The target was a putative heme oxygenase from the Terrabacteria group: MTTLDVDSLSADAAPAFSERIKTETDAAHRETEQSRFVGALLGGELTTAGYAALLGQTYLVYTSLEEAGRTHADNELVAPFLSEDLLRVASLEADLEFLGGPNWRDELVALPATERYIARLKEVAFDWPAGFVAHHYLRYMGDLSGGQIIRRMLERAYGFETDGLRFYIFEGIPKPKPFKDDYRSNLDALQIPAEEQQRFIDEVNLAYRLNGDLFADLEGDIESYLVK

The starting nanobody, numbered sequentially along its chain, was: QLQLVESGGGLVQPGGSLRLSCEASGFTGDIFIMGWYRQAPGKQRELVAFILNTGRTNYADSVKGRFTISRDNAKNTVYLQMNSLRPEDTAIYYCAAWGFPGWIAIEYWGKGTPVTVSS

Here is the predicted structure of the unmutated complex.
């Protein structure tokens, strides 16, 4: 009575890891989708000081993430994901100097959510190679995917051209789609145990929440950034 | 699942009008940003207009004053009213939608609807 249909099992083979990541993190993604700070920024309702505040916190996160990436330079699990064309810190520094002048670092302080994000990176991204890839995936693929529309929206809202938008310009990746396809293939090729795959997905879900908390902190000061 | 379906394209003479529609299905809440891109033969896609769920709009300089974007949030439908059409407006017009969870953009695209402006 109860023999499994082999053709049915073949047809229902487990989804690729990259597809599983997308599916199993969708709820956390949707929970943070309606940020008031993001909507106000993209709608041109914030001063450029509000944009600089976001980039400043982003700079602090990327500084920690890229430091972790350098510790993995020779790690065979991580190496397929590393590319100098993805690095963002130099672009963030250029944008922050453009927006805030040469002393932009003097007033930059990590908000509480940013401190927690950096603490999590120190906890998992340096000593756990797959955990580094989880955070790498969320930030770099997200920023690469959204950079064109975000750049266009900021151009239209604030009149920027290149200065102020370098964070969203990946000069070494003129064709994001083939790059992202290759990245997904590298995720699918990861040889990690099922329980580590689950830890990876849990870490991506946490990373979505950490990013949401960062925007919630910025939103707490939103009145100071509103265009009058 | 998540699908964007354009309609309203076609052939029109210079100076004429068309109204494009795009209905989004499979979404469970408000779509944060909806918009239109176009791609003329041999050229890169360019953003034409976008509209936030709050009703705020933005237009490419080349279409300001001639095109109007609007949306019906209850139907998750975006419209592009195109007036005073020119041969340069000839392109495939693509509907697009974006969400930004934690600044992480998620984008969705339709298959496109062709618009031809010629005498």
């Amino acid at each position: 009575m109860t023999t499994l249909d082999v053709d049915s099992l073949s047809a229902d083979a487990a989804p690729a890891f990259s597809e599983r990541i997308k599916t199993e993190t969708d709820a956390a993604h949707r929970e943070t989708e309606q940020s008031r700070f993001v909507g106000a920024l993209l709608g041109g309702e914030l001063t450029t000081a509000g944009y600089a505040a976001l980039l400043g916190q982003t700079y602090l996160v990327y500084t920690s993430l890229e430091e972790a990436g350098r510790t993995h330079a020779d790690n065979e699990l991580v190496a397929p994901f590393l590319s100098e064309d993805l690095l963002r810190v130099a672009s963030l520094e250029a944008d922050l100097e453009f927006l805030g002048g040469p002393n932009w670092r003097d007033e930059l302080v990590a908000l509480p959510a940013t401190e927690r994000y950096i603490a999590r990176l120190k906890e998992v991204a340096f000593d756990w190679p797959a955990g580094f890839v989880a955070h790498h995936y969320l930030r770099y693929m997200g920023d690469l995917s959204g950079g064109q529309i975000i750049r266009r929206m900021l151009e239209r809202a604030y009149g920027f051209e290149t200065d102020g938008l370098r964070f969203y310009i990946f000069e070494g990746i003129p064709k994001p789609k083939p790059f992202k396809d290759d990245y997904r293939s590298n995720l699918d090729a990861l040889q990690i145990p099922a329980e580590e795959q689950q830890r990876f997905i849990d870490e991506v879900n946490l990373a979505y929440r950490l990013n949401g908390d960062l925007f919630a902190d910025l939103e707490g000061d939103i009145e100071s950034y509103l265009v009058k | 699942q998540l699908q964007l379906v354009e309609s309203g394209g076609g052939l029109v003479q210079p100076g004429g009008s068309l109204r494009l529609s795009c209905e989004a299905s499979g979404f469970t809440g408000d779509i944060f940003i909806m918009g239109w891109y176009r791609q003329a033969p041999g050229k890169q896609r360019e953003l034409v207009a976008f509209i936030l769920n709050t009703g705020r709009t933005n237009y490419a300089d080349s279409v300001k004053g001639r095109f109007t974007i609007s949306r019906d949030n209850a139907k998750n439908t975006v419209y592009l009213q195109m007036n005073s059409l020119r041969p340069e407006d000839t392109a495939i017009y693509y509907c697009a939608a974006w969400g930004f969870p934690g600044w992480i953009a998620i984008e969705y695209w339709g298959k496109g609807t062709p618009v031809t402006v010629s005498s």

All structures and outcomes were computed, not measured in a laboratory.

## Variant 1

Binder Glu107, a CDR3 residue grazing target Ser145 and Lys180, was swapped to Leu. The binder was predicted to be far looser than the parent sequence, here the starting design. No reliable pose emerged, so contacts could not explain the result, although an acid may suit the nearby lysine.

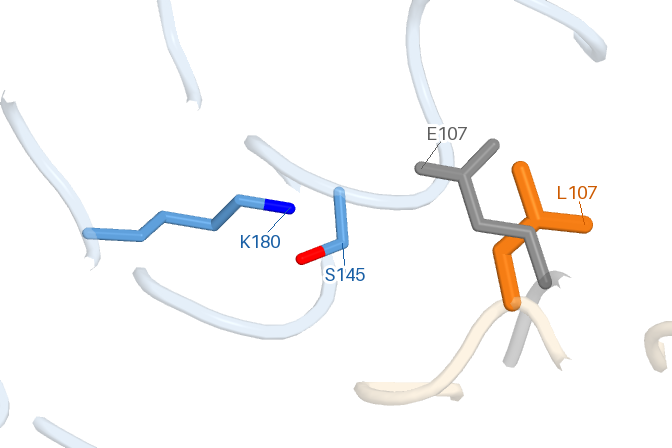
Glu107 (gray) to Leu (orange), with target Ser145 and Lys180 in blue. Only one of the repeated predictions is pictured each time, with dashes for its possible hydrogen bonds; the discussion ignores those that don't recur across predictions.

## Variant 2

In CDR3, Phe100 to Leu accompanied Pro101 to Arg. The phenylalanine had contacted target Val38 and Ile150, and the proline had grazed Tyr208. Predicted engagement remained about steady, and neither swap was kept. Leu100 made only faint contacts while Arg101 lay against target Tyr208, possibly balancing loss with gain.

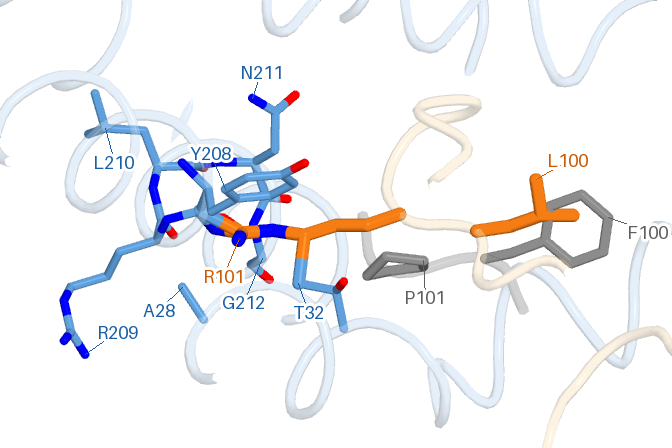
Phe100 to Leu and Pro101 to Arg, near target Thr32 and Tyr208.

## Variant 3

Here Arg56 to Ile was examined, removing a CDR2 hydrogen bond to the backbone of target Gly43. Modelled binding was enhanced, and this became the parent sequence. Ile56 rested against target Arg156, suggesting that a neutral side chain suited this positively charged neighbourhood better.

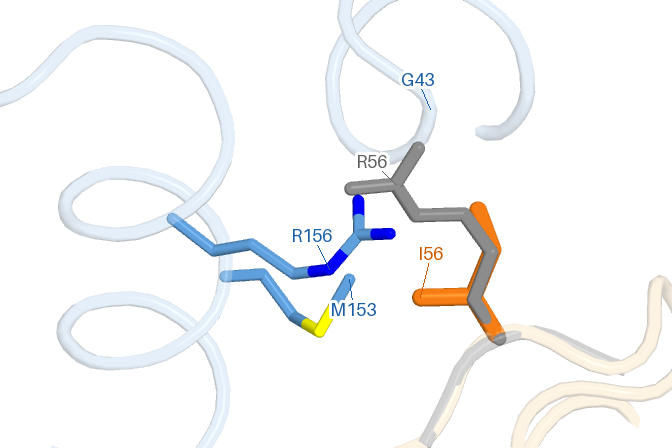
Arg56 to Ile near target Gly43 and Arg156, with the old binder overlaid on the new pose.

## Variant 4

Phe32 to Gln in CDR1 joined Ile104 to His in CDR3. The ring had contacted target Val38 and Leu42, and the isoleucine Leu138 and Tyr208, among others. With these swaps, the binder was expected to bind far worse. The pose moved and both replacements made only glancing contacts, perhaps because polar groups suited these greasy patches poorly.

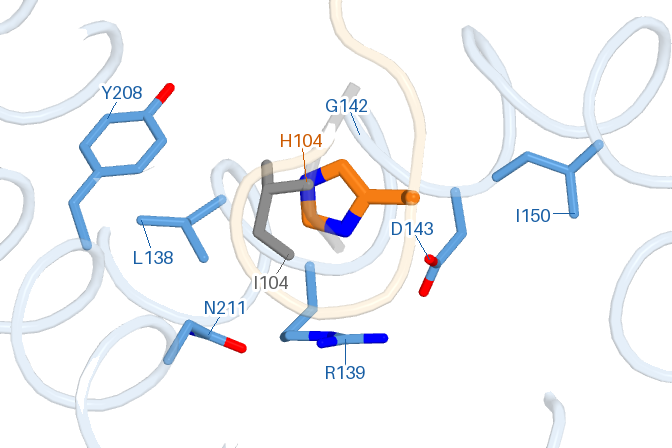
Ile104 to His, near target Leu138, Arg139 and Tyr208.

## Variant 5

Phe100 to Leu was tried alone, removing a ring lying against target Gly146, Ile149 and Ile150. The modelled binder was far looser than the parent sequence. Leu100 retained only Ile150 of these, probably leaving that target helix poorly covered.

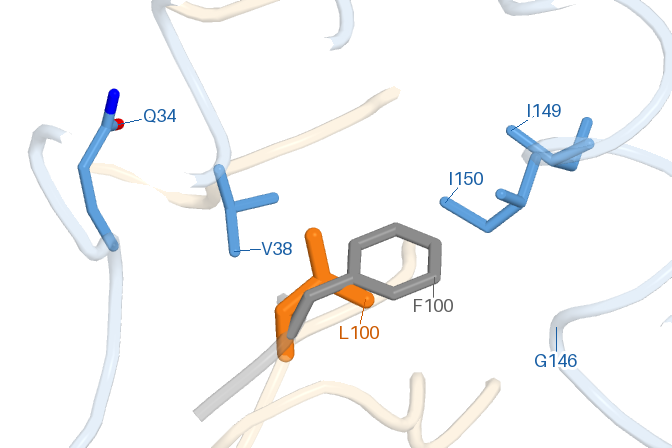
Phe100 to Leu, near target Gly146, Ile149 and Ile150.

## Variant 6

Phe32 to Gln was paired with Pro101 to Tyr. The ring had covered the target's Val38 patch, and the proline Glu31 and Tyr208. Computed engagement held roughly steady, leaving the parent sequence unchanged. Gln32 made little contact, but Tyr101 reached target Ala28, Tyr208 and Gly212, which may have compensated.

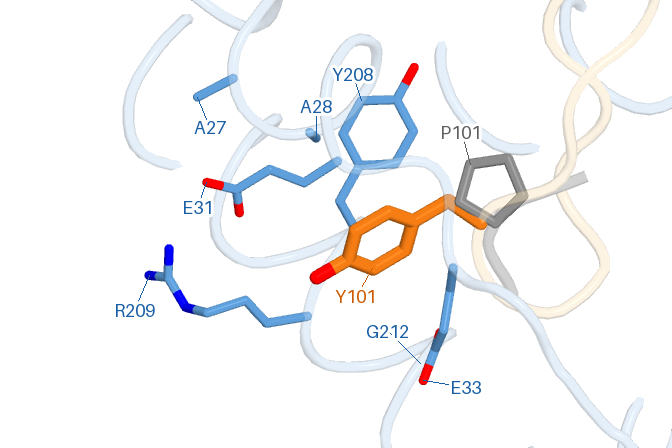
Pro101 to Tyr, near target Ala28, Tyr208 and Gly212.

## Variant 7

Here Phe27 to Leu in CDR1 was examined with Pro101 to Met. The ring had touched target Thr32, and the proline Glu31 and Tyr208. Predicted binding was greatly diminished. In an altered pose, Leu27 had no stable partner and Met101 met target His29; either swap could have been responsible.

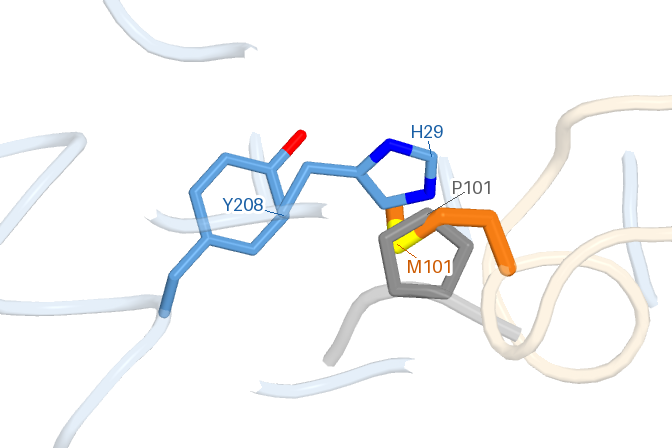
Pro101 to Met near target His29 and Tyr208, with the old binder overlaid on the new pose.

## Variant 8

Asn58 to Tyr in CDR2 accompanied Trp98 to Gln in CDR3. The asparagine had hydrogen-bonded to target Arg152, and the tryptophan had covered Ile149. With both swaps, the binder was expected to bind far worse. The pose changed, Tyr58 touched target Arg152 without the bond, and Gln98 merely grazed Ile149, suggesting two weakened anchors.

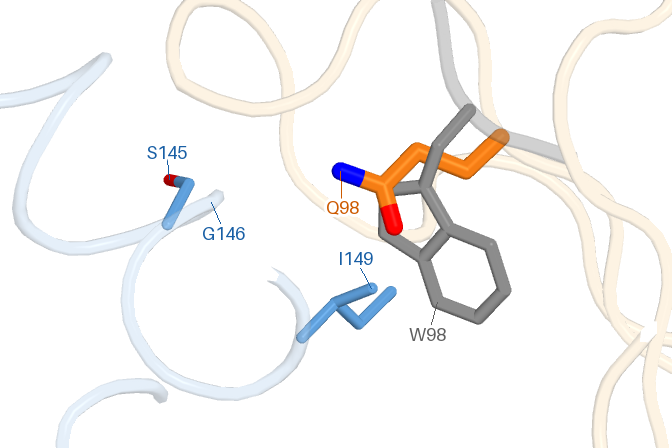
Trp98 to Gln, near target Ser145, Gly146 and Ile149.

## Variant 9

Phe100 to Leu was combined with Ala105 to Phe in CDR3. The old ring had covered target Gly146, Ile149 and Ile150, and the alanine Ser145. The binder was predicted to be tighter and became the parent sequence. Phe105 covered all four target residues plus Gly142, while Leu100 moved to target Val38. Since Leu100 alone had fared badly in the same background, Phe105 probably rescued it by occupying the vacated helix face, where glycines leave room for a large side chain.

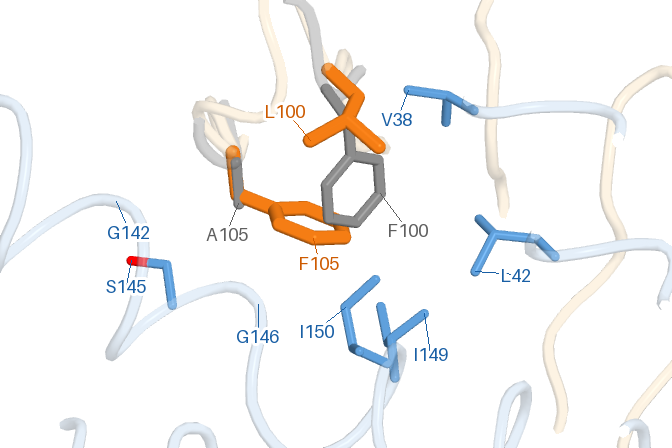
Phe100 to Leu and Ala105 to Phe, near target Val38, Gly146 and Ile149.

## Variant 10

In CDR3, Trp103 to Gly joined Phe105 to Leu. The tryptophan had sat among target Val38, Leu41, Leu54, Ile150 and Phe215, hydrogen-bonding to Tyr168; the phenylalanine had covered the Gly146 helix. Predicted engagement intensified, and both swaps were carried forward.

Gly103 made only light contacts, while Leu105 retained target Gly146, Ile149 and Ile150. The binder resettled, bringing its Leu2 and Phe27 against target Glu31 and its Asp30 backbone into a hydrogen bond with target Gln34. A slimmer, more flexible loop may have permitted this fit, although neither swap was tested alone.

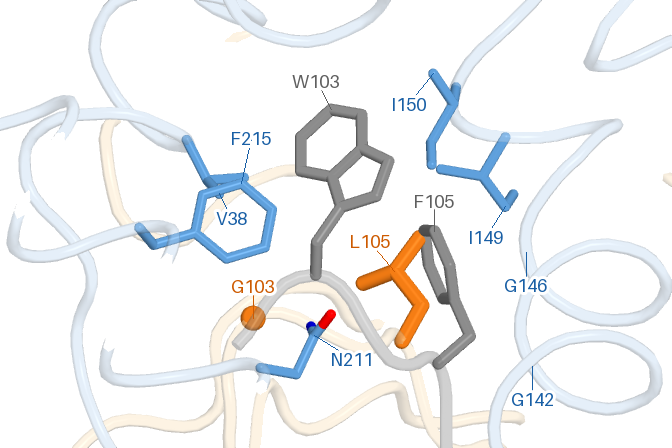
Trp103 to Gly and Phe105 to Leu, near target Val38, Ile150 and Phe215.

## Variant 11

Here Leu52 to Arg in CDR2 was examined with Tyr108 to Glu in CDR3. The leucine had touched target Met153, and the tyrosine Lys22, Glu31 and the Ala27 backbone. Modelled binding was diminished. Arg52 hydrogen-bonded to the target's Gly39 backbone and Glu108 formed a salt bridge with target Lys22, but these apparently did not offset binder Leu2 and Phe27 leaving target Glu31.

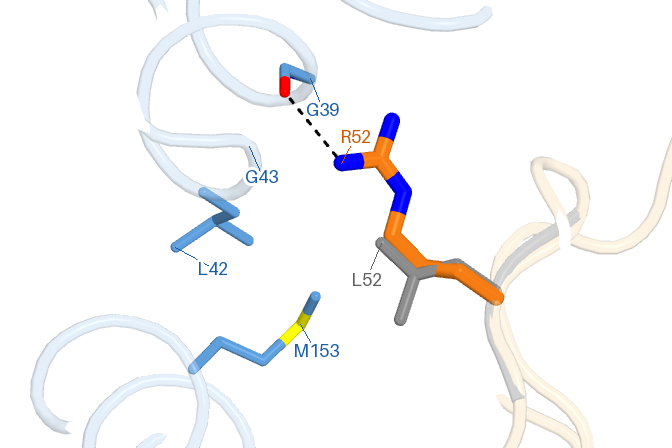
Leu52 to Arg, near target Gly39 and Met153.

## Variant 12

Leu52 to Val accompanied Leu100 to Ile. The first leucine had touched target Met153; the second had contacted Ser35 and Val38 and shared a backbone hydrogen bond with Glu31. With these swaps, the binder was expected to bind far worse. Val52 retained its partner, but Ile100 lost the bond, perhaps because branching close to the backbone constrained the loop.

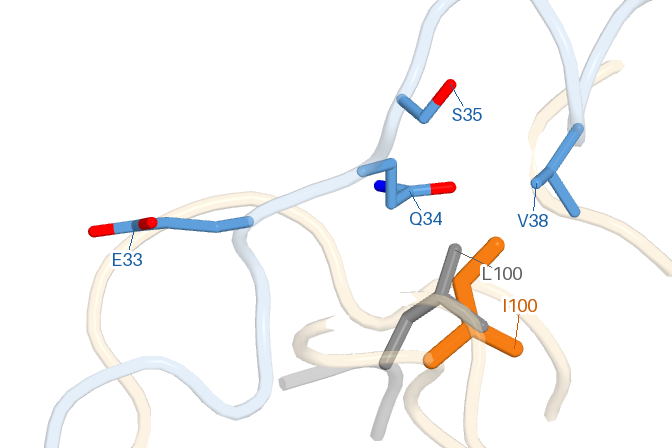
Leu100 to Ile, near target Gln34 and Val38.

## Variant 13

In CDR1, Phe27 to Lys joined Ile33 to Thr. The ring had rested on target Glu31 and Thr32, and the isoleucine had grazed Ile149. The modelled binder was far looser than the parent sequence. In a displaced pose, Thr33 met target Met153 and Lys27 only brushed Arg30 and Glu31, suggesting that charge did not replace ring packing.

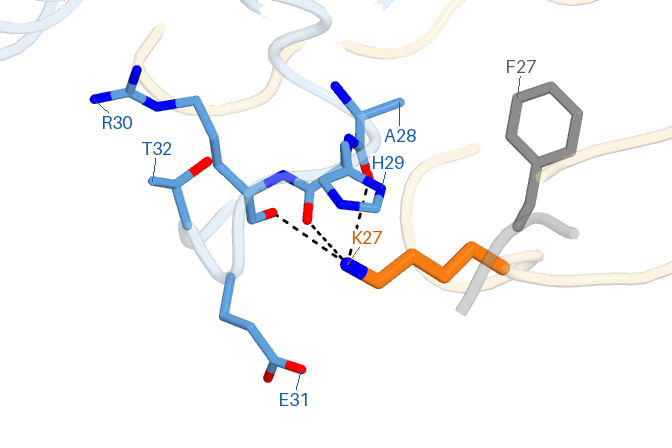
Phe27 to Lys, near target Arg30, Glu31 and Thr32.

## Variant 14

Asn58 to Asp was paired with Leu100 to Ile, altering residues hydrogen-bonded to target Arg152 and Glu31, respectively. Predicted engagement faded. Asp58 formed salt bridges with target Arg152 and Arg156, but Ile100 again lacked the backbone bond, and binder Leu2 and Phe27 left target Glu31. These losses plausibly outweighed the charge pairing.

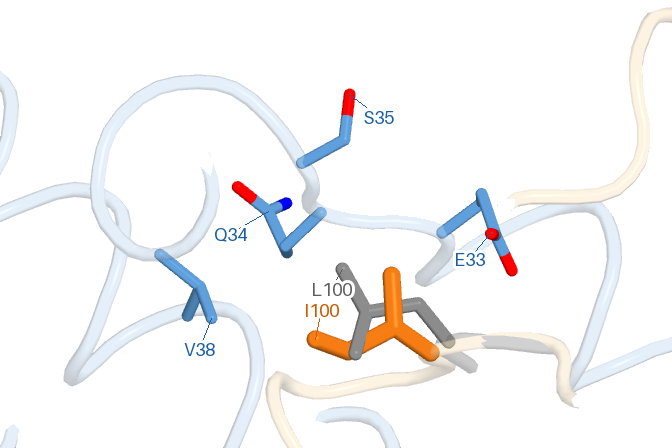
Leu100 to Ile, near target Gln34, Ser35 and Val38.

## Variant 15

Here Asn53 to Gly in CDR2 was examined with Ile106 to Leu in CDR3. The asparagine had grazed target Gln34, and the isoleucine had rested on Tyr208. Computed binding was sharply diminished. Gly53 had no lasting contact, while Leu106 added target His29. Binder Leu2 and Phe27 again left target Glu31, although the local changes did not explain why.

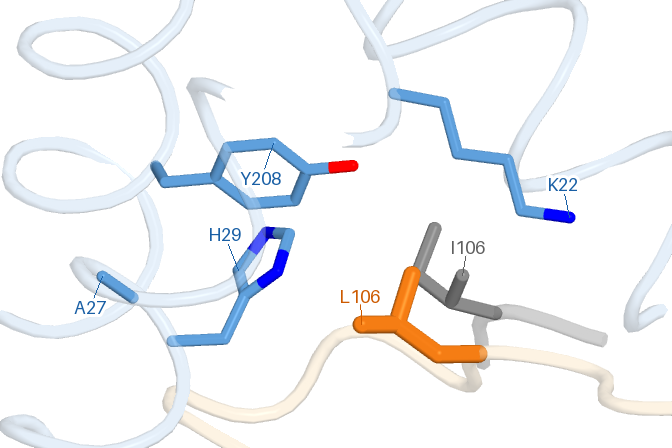
Ile106 to Leu, near target His29 and Tyr208.

## Variant 16

Phe27 to Gly accompanied Gly103 to Tyr. The ring had contacted target Glu31 and Thr32, and the glycine had skimmed Glu33, Val38, Asn211 and Phe215. With both swaps, the binder was expected to bind far worse. Tyr103 gained packing and a hydrogen bond to the target's Gln34 backbone, but Gly27 only brushed target Arg30, and lost CDR1 contacts may have dominated.

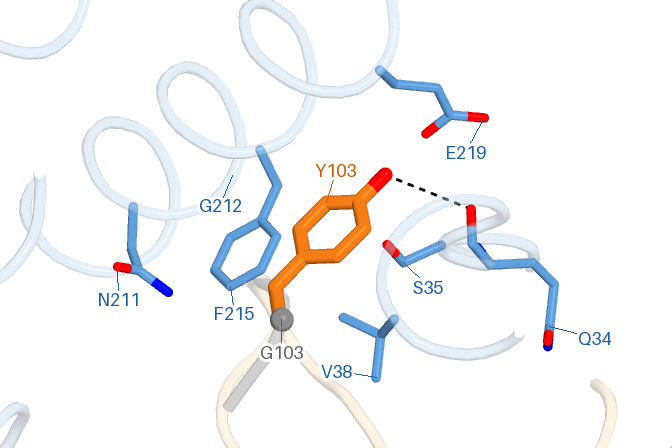
Gly103 to Tyr, near target Gln34, Val38 and Phe215.

## Preferences of the target

Variant 10 was the best design, predicted to bind far better than the start and with a confidently modelled interface. It carried Arg56 to Ile, Phe100 to Leu, Trp103 to Gly and Ala105 to Leu: QLQLVESGGGLVQPGGSLRLSCEASGFTGDIFIMGWYRQAPGKQRELVAFILNTGITNYADSVKGRFTISRDNAKNTVYLQMNSLRPEDTAIYYCAAWGLPGGILIEYWGKGTPVTVSS

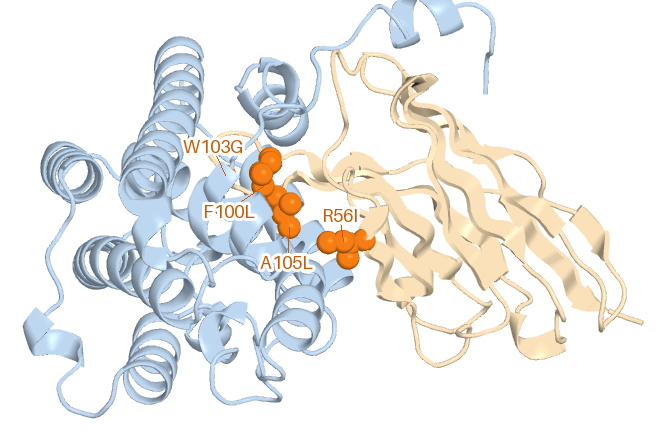
The final complex, with the target pale blue, the binder pale orange and changed side chains as orange spheres.

The predictions favored hydrophobic cover of the target's Gly146 to Met153 helix face, supplied by binder Phe50, Leu52, Trp98 and Leu105. Beside it, neutral binder Ile56 and hydrogen-bonding Asn58 suited target Arg156 and Arg152. In CDR3, Leu100 was favored when a large hydrophobic residue occupied position 105, and Gly103 in company with Leu105. Aliphatic Ile104 and Ile106 and acidic Glu107, paired with target Lys180, also supported the loop, while the binder's aromatic Phe27 and Tyr108 met target Glu31.

The predictions disfavored Leu at binder position 107 and uncompensated removal of the Phe100 ring. Paired swaps also argued, less conclusively, against Ile at 100, polar residues at 98 or 104, and replacing Phe27. New salt bridges did not improve predicted binding when packing around target Glu31 was lost.